Mutating a minibinder against a Brachymonas prepilin-type protein

The target is a prepilin-type N-terminal cleavage/methylation domain-containing protein from Brachymonas.

Target sequence: MTASSSRSSKRSPGFTLLELLVALSLIATLSSWAYPAYQRHLLQGQLTSIRLALSELLLRESAWRNSQPDYARFAAGHAHVLLEGMVTPPGVMLGARRCQAPTADSPAPAASDCIEVFAQATATSASWRELSLDSLGQRRCQAEPDLRCWP

Starting binder sequence: GMTLEEFMRIIKEAYGDDPEFIEFLEHLEEVLRRNAKEGFDPEEMLDSAIFMYRDFLARRAEREAQ

This is the structural model for those sequences.
Amino acid sequence: MTASSSRSSKRSPGFTLLELLVALSLIATLSSWAYPAYQRHLLQGQLTSIRLALSELLLRESAWRNSQPDYARFAAGHAHVLLEGMVTPPGVMLGARRCQAPTADSPAPAASDCIEVFAQATATSASWRELSLDSLGQRRCQAEPDLRCWP
Amino acid sequence: GMTLEEFMRIIKEAYGDDPEFIEFLEHLEEVLRRNAKEGFDPEEMLDSAIFMYRDFLARRAEREAQ
């Protein structure tokens, strides 16, 4: 028996360099075509959060109106008491304004009778610009033509 | 006073070599025009601008840190 022995004959399980390169290539390939679908999914989550935030603000406006002669109006991005403690999505600023006339031939509702809450995108890169919801149920959106802002 | 259009023209000229900032200013101008039709106080509209500018800087800083 020789006193020296080499353990190089026993290999641990492992990858060859080729197998590693192939695995990395597959991961990169899958990531590159999956990214657009992932981004669209994130956008739908953001839109859902915006809709919920607008509904919440509209409820707060209703409570405000119970003790005030008119609904509260404020520019998006202004720190108003109605927004205190409210969870808002990132990249979104909320405001409240007078309701718009339903048609060109109709007068706009009075400030005591209707409020429109709205969300404006802060980022230039956003695929939407503005969502709004009024106390009469009218829903509006300014966004890229193929985007459905409201279900 | 200075009109919104004059203010934006002056700022765009001063920063004309920063295309990302110019794009932000055009977005900001659109927002301010829309809100101006609603008759908000100028101080509230300034709050809109500050909010958007802080958000722009935060996003730019995140990209540059990567």

All structures and outcomes here are computed predictions, not measurements, and real binding may differ.

1. Under Asn35→Tyr and Phe40→Ile, predicted affinity falls far below that of the reference (the best design so far, here the starting binder). In the reference, Asn35 in the binder's second helix hydrogen-bonds to target Gln120, and Phe40, in the following loop, rests against target Phe74, Ala75, Arg97 and Phe118. The variant has no reliable docked structure, and either the bulky tyrosine or the missing phenyl ring could be responsible.

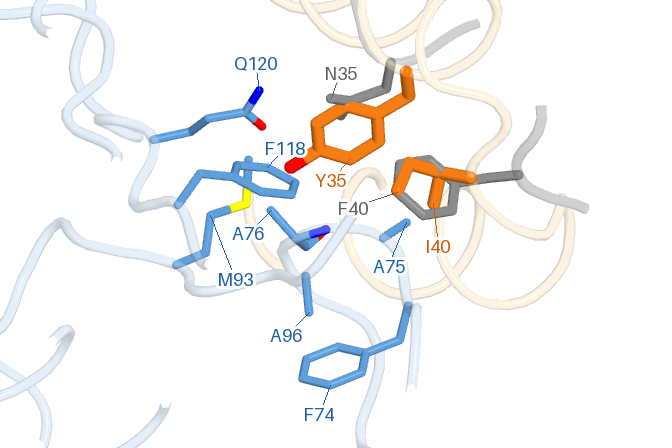
Asn35→Tyr and Phe40→Ile overlaid on the reference pose near target Phe74, Phe118 and Gln120, with old side chains gray, new ones orange and target residues blue. Here and below, any dashes link polar atoms that lie close in one sampled model; the discussion ignores those that don't recur across predictions.

2. As for Glu23→Lys with Phe40→Trp, the binder is predicted to end up binding far worse. Glu23, in the second helix, lies against target Thr124, and lysine reverses its charge. Tryptophan keeps position 40 aromatic but may be too large. The variant cannot be placed with confidence, and the two effects cannot be separated.

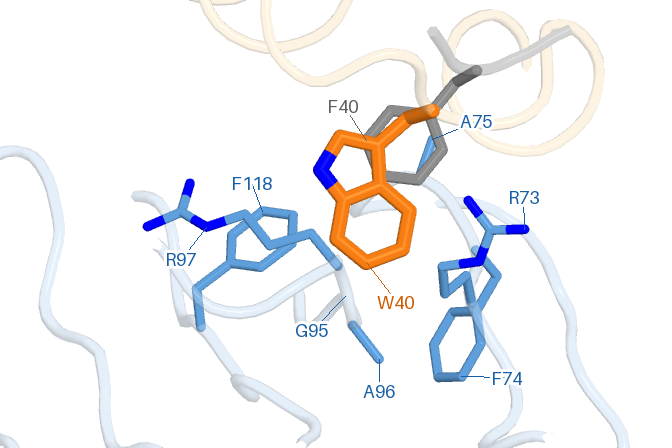
Phe40→Trp overlaid on the reference pose near target Phe74, Arg97 and Phe118.

3. Carrying Glu38→Val, the binder is severely impaired in predicted binding. Both side chains at this second-helix position lean on target Arg97, so the contacts do not explain the drop. Plausibly a negative charge is useful beside that arginine, and valine is also a poorer helix former.

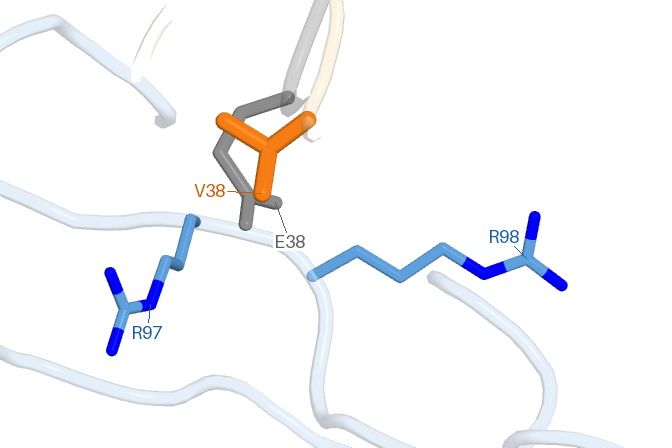
Glu38→Val beside target Arg97 and Arg98.

4. One would expect the variant with Arg34→Gly and Phe40→Val to bind much more weakly than the reference. Arg34 reaches from the second helix to form a salt bridge with target Glu130 and a hydrogen bond with target Gln142. Glycine can make neither and tends to loosen helices, while valine offers much less packing surface than phenylalanine. No convincing complex emerges, and either mutation may be the cause.

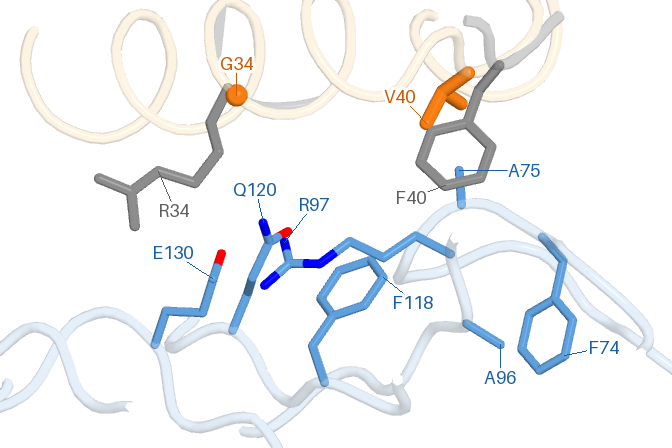
Arg34→Gly and Phe40→Val overlaid on the reference pose near target Phe74, Phe118 and Glu130.

5. Applied to this binder, His27→Leu is predicted to be about neutral. His27, in the second helix, hydrogen-bonds to the backbone of target Ala121 and touches target Thr124 and Arg129. Leucine loses the bond but extends the packing to target Thr122 and Ala123. Elsewhere, binder Val31 meets target Gln120 and binder Phe40 meets target Arg73, while binder Asn35 loses its hydrogen bond. Gains and losses seem to cancel, and the starting binder remains the reference.

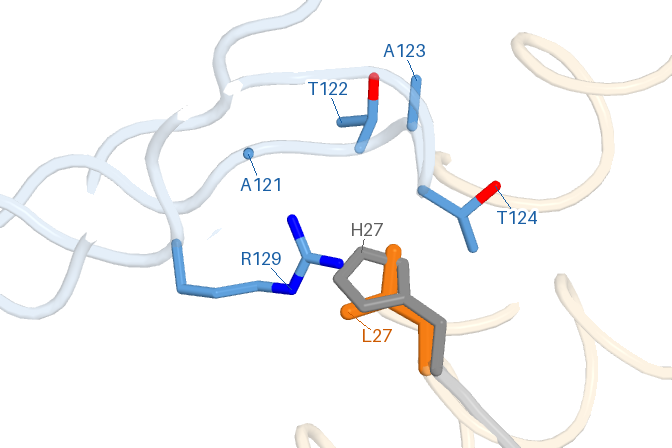
His27→Leu beside target Ala121 through Thr124 and Arg129.

6. Under Met45→Phe, predicted affinity drops sharply. Met45, in the binder's third helix, only grazes target Ala75, and the variant finds no dependable binding position. So light a contact explains little, though a rigid ring might crowd the target loop or disturb the binder's own packing.

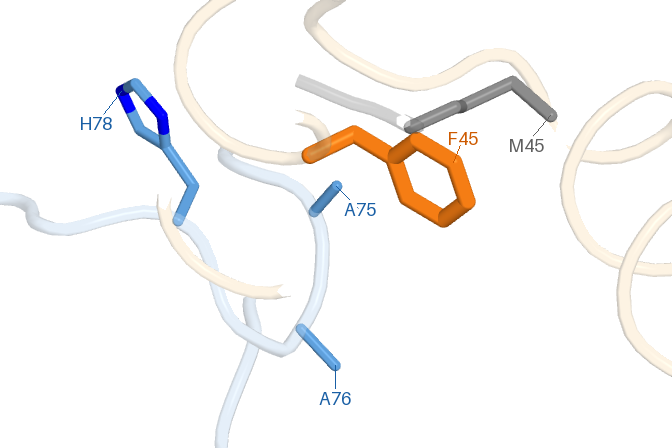
Met45→Phe overlaid on the reference pose near target Ala75, Ala76 and His78.

7. As for Glu30→Ile, the modelled binder ends up binding far worse. Glu30, in the second helix, just brushes target Arg129 and Gln142, yet without it the docking becomes uncertain. As at position 38, a branched hydrophobic residue replaces an acid near a target arginine, so lost electrostatic attraction is a possible reason.

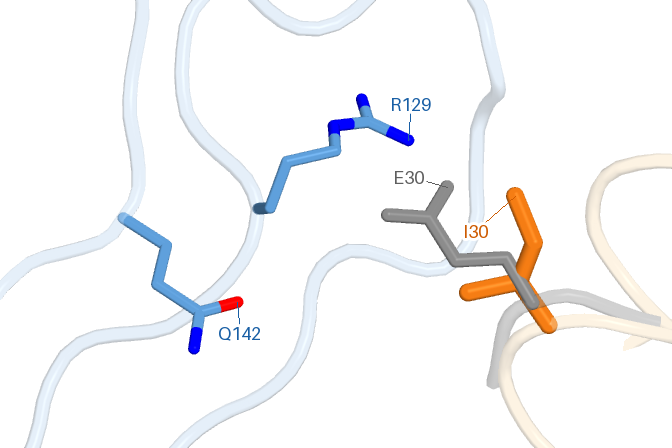
Glu30→Ile near target Arg129 and Gln142.

8. Carrying Lys37→Glu, the binder is improved in predicted binding. Neither residue at this second-helix position keeps a steady hold on the target. Binder Glu23 even leaves target Thr124, and binder Asn35 loses its bond to target Gln120, so direct contacts do not account for the gain. Added negative charge may suit the target arginines in this region. This variant becomes the reference, and Glu37 is carried forward.

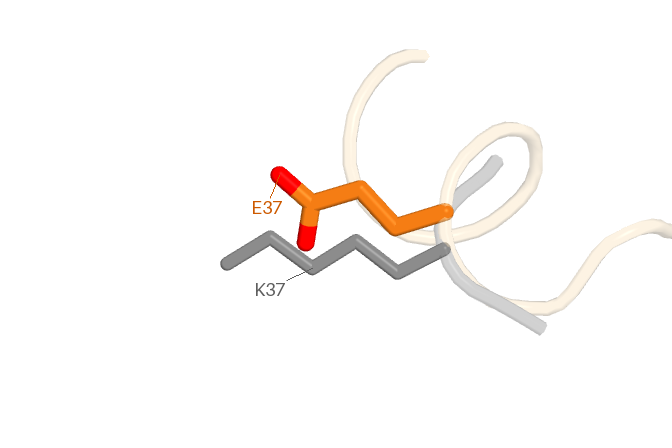
Lys37→Glu, with no target residue close enough to be drawn.

9. One would expect the Ser48→Thr variant to bind about as tightly as the reference. Both residues hydrogen-bond from the third helix to the backbone of target Ala76, which probably explains the tolerance. Threonine, with its extra methyl group, also reaches target Met93, but to no clear benefit, so Ser48 stays.

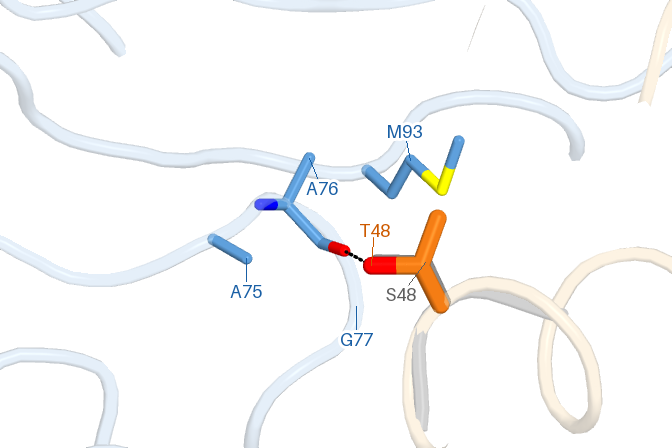
Ser48→Thr beside target Ala76 and Met93.

10. Applied to this binder, Arg34→Lys with Phe40→Arg is predicted to be highly detrimental, and the bound arrangement is left unresolved. Lysine keeps the charge at position 34 but may not span target Glu130 and Gln142 as arginine does. At position 40, a positive charge enters a largely hydrophobic site next to target Arg97. Either could do the damage.

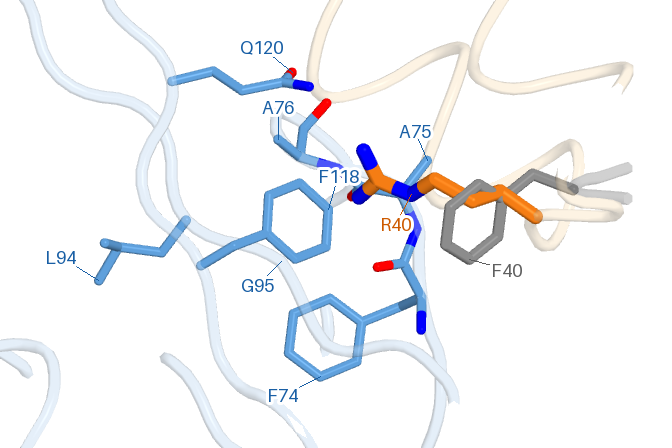
Phe40→Arg overlaid on the reference pose near target Phe74, Ala75 and Phe118.

11. Under Phe40→Tyr and Met52→Gln, predicted affinity moves steeply downward. Met52, in the third helix, sits against target Met93 and Thr122, where glutamine would offer similar length but a polar tip. Tyrosine adds a hydroxyl to the ring at position 40. Burying either polar group could be costly, but no trustworthy complex is available to check.

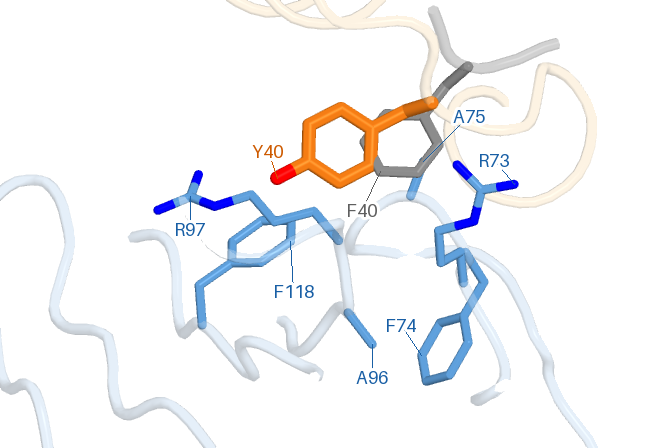
Phe40→Tyr overlaid on the reference pose near target Phe74, Arg97 and Phe118.

12. As for Phe40→Ser with Asp47→Asn, the binder is expected to end up binding much worse. Asp47, in the third helix, both touches and hydrogen-bonds to target His78. Asparagine keeps its shape without the charge, whereas serine removes the whole ring at position 40. The latter looks more disruptive, but the variant docks without certainty and neither mutation is isolated.

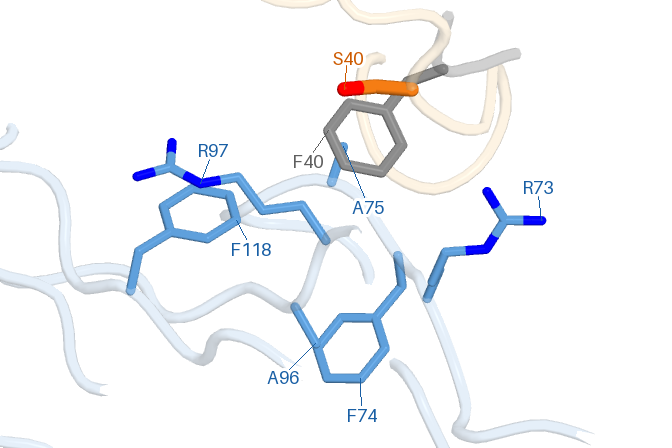
Phe40→Ser overlaid on the reference pose near target Phe74, Arg97 and Phe118.

13. Carrying Met52→Ile and Arg59→Asn, both in the third helix, the binder is heavily impaired in predicted binding. Isoleucine keeps target Met93 but loses Thr122, and asparagine hardly reaches target Ala123, on which Arg59 rested. Binder His27 also parts from target Arg129, and binder Phe40 trades target Phe118 for Arg73. Binder Glu23 regains target Thr124 and binder Asp55 bonds to the backbone of target Ala123, evidently without compensating. Reach may matter at one or both mutated positions.

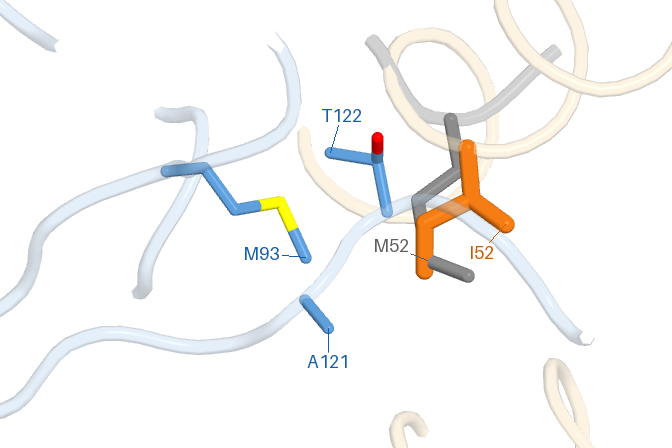
Met52→Ile beside target Met93, Ala121 and Thr122.

14. One would expect the variant with Asp47→Glu and Asp55→His to bind far more weakly than the reference. These third-helix aspartates lie against and hydrogen-bond to target His78 and Thr122, respectively. Both replacements are larger and may upset that short-range geometry, and histidine also removes a negative charge. The prediction settles on no clear complex, leaving each mutation's share unknown.

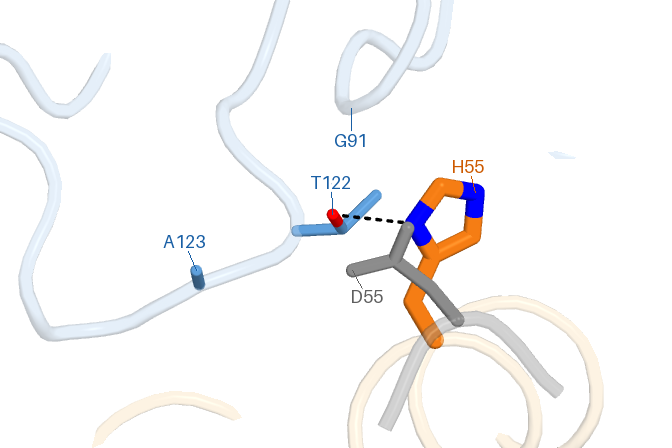
Asp55→His near target Gly91, Thr122 and Ala123.

15. Applied to this binder, Phe51→His is predicted to be very damaging. From the third helix, Phe51 covers target Gly77, Met93 and Thr122, while the histidine variant has no well-defined placement. This single mutation suggests that a smaller, polar ring cannot stand in for a hydrophobic one on this patch.

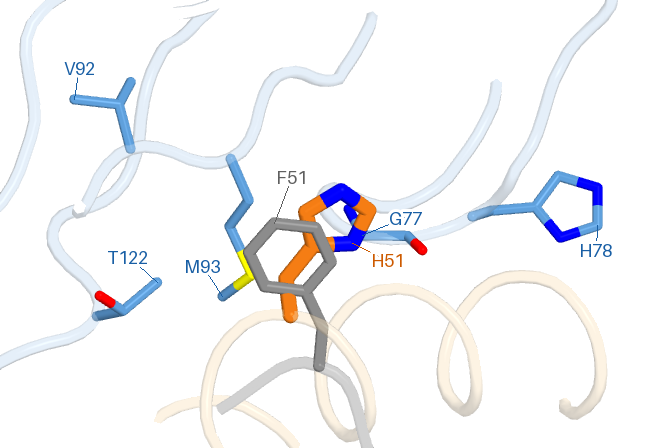
Phe51→His overlaid on the reference pose near target Gly77, Met93 and Thr122.

16. Under His27→Tyr and Ala36→Lys, predicted affinity rises a long way. Tyrosine keeps histidine's hydrogen bond to the backbone of target Ala121, adds another to target Gln120, and lies along target Ala121 through Thr124 and Arg129. It thus pairs broad packing, like leucine's earlier, with polar bonds that leucine cannot make. Elsewhere, binder Glu23 returns to target Thr124, binder Glu38 bonds to the backbone of target Arg98, and binder Phe40 shifts from target Phe118 to Arg73. Position 36, also in the second helix, has no lasting target contact before or after, so tyrosine is the likelier contributor, though it is not tested alone. Both mutations are carried into the new reference.

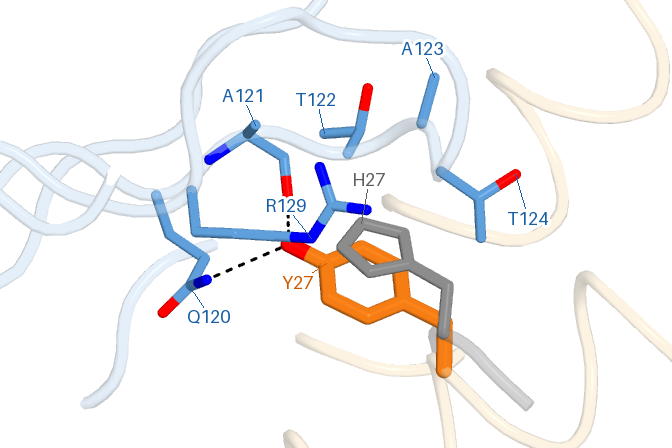
His27→Tyr beside target Gln120 through Thr124 and Arg129.

17. As for Phe40→Met, the binder ends up binding far worse in the prediction. Phe40 now rests on target Arg73, Phe74 and Ala75, and with methionine the complex can no longer be modelled reliably. Here position 40 changes alone, and hydrophobicity proves insufficient. The size and flat shape of the phenyl ring seem to matter, which fits the earlier paired variants.

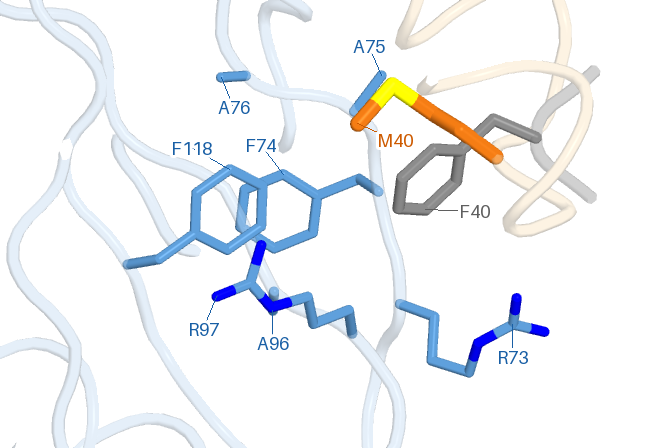
Phe40→Met overlaid on the reference pose near target Arg73, Phe74 and Ala75.

18. Carrying Glu44→Asn, the binder is strongly impaired in predicted binding. This third-helix residue keeps its hydrogen bond to the backbone of target Ala75 and its contact with His78, but the shorter asparagine leans on Ala75 instead of Phe74. Binder Glu38 also exchanges its packing on target Arg97 and its bond to the Arg98 backbone for a salt bridge with Arg97. Glutamate's length, charge or both probably help seat this region.

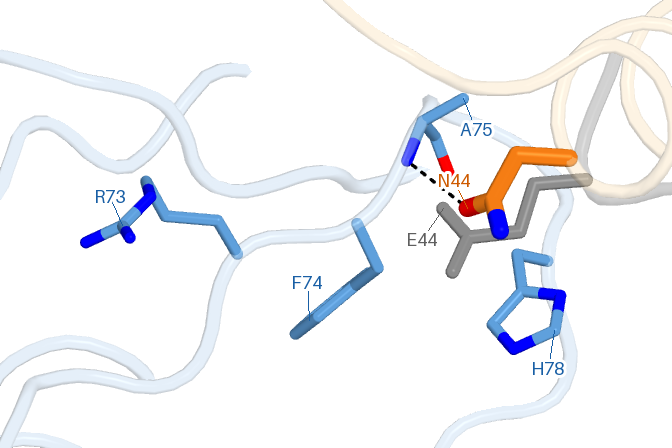
Glu44→Asn beside target Phe74, Ala75 and His78.

The best design overall is variant 16, which differs from the start by His27→Tyr, Ala36→Lys and Lys37→Glu. It is predicted to bind far better than the starting binder, with a confidently modelled interface.

Final binder sequence: GMTLEEFMRIIKEAYGDDPEFIEFLEYLEEVLRRNKEEGFDPEEMLDSAIFMYRDFLARRAEREAQ

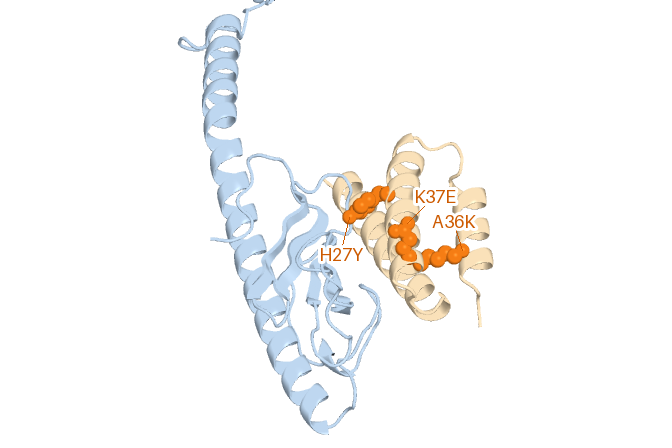
The final complex, with the target pale blue, the binder pale orange and the side chains that differ from the start as orange spheres.

For this target, the predictions favor phenylalanine at binder position 40, against target Arg73 to Ala75, and at position 51, over target Gly77, Met93 and Thr122. At position 27 they favor tyrosine, which both packs and hydrogen-bonds along the target stretch beginning at Gln120. They also favor keeping glutamate at binder positions 30, 38 and 44 and adding it at 37. Position 48 accepts either serine or threonine for its bond to the target's Ala76 backbone.

Binder Arg34, Asp47, Met52, Asp55 and Arg59 all contact the target and are sensible to keep, although they were only changed in pairs. The predictions argue against replacing either interface phenylalanine, swapping acids near target arginines for branched hydrophobic residues, putting a shorter neutral side chain at position 44, or placing a phenyl ring at position 45.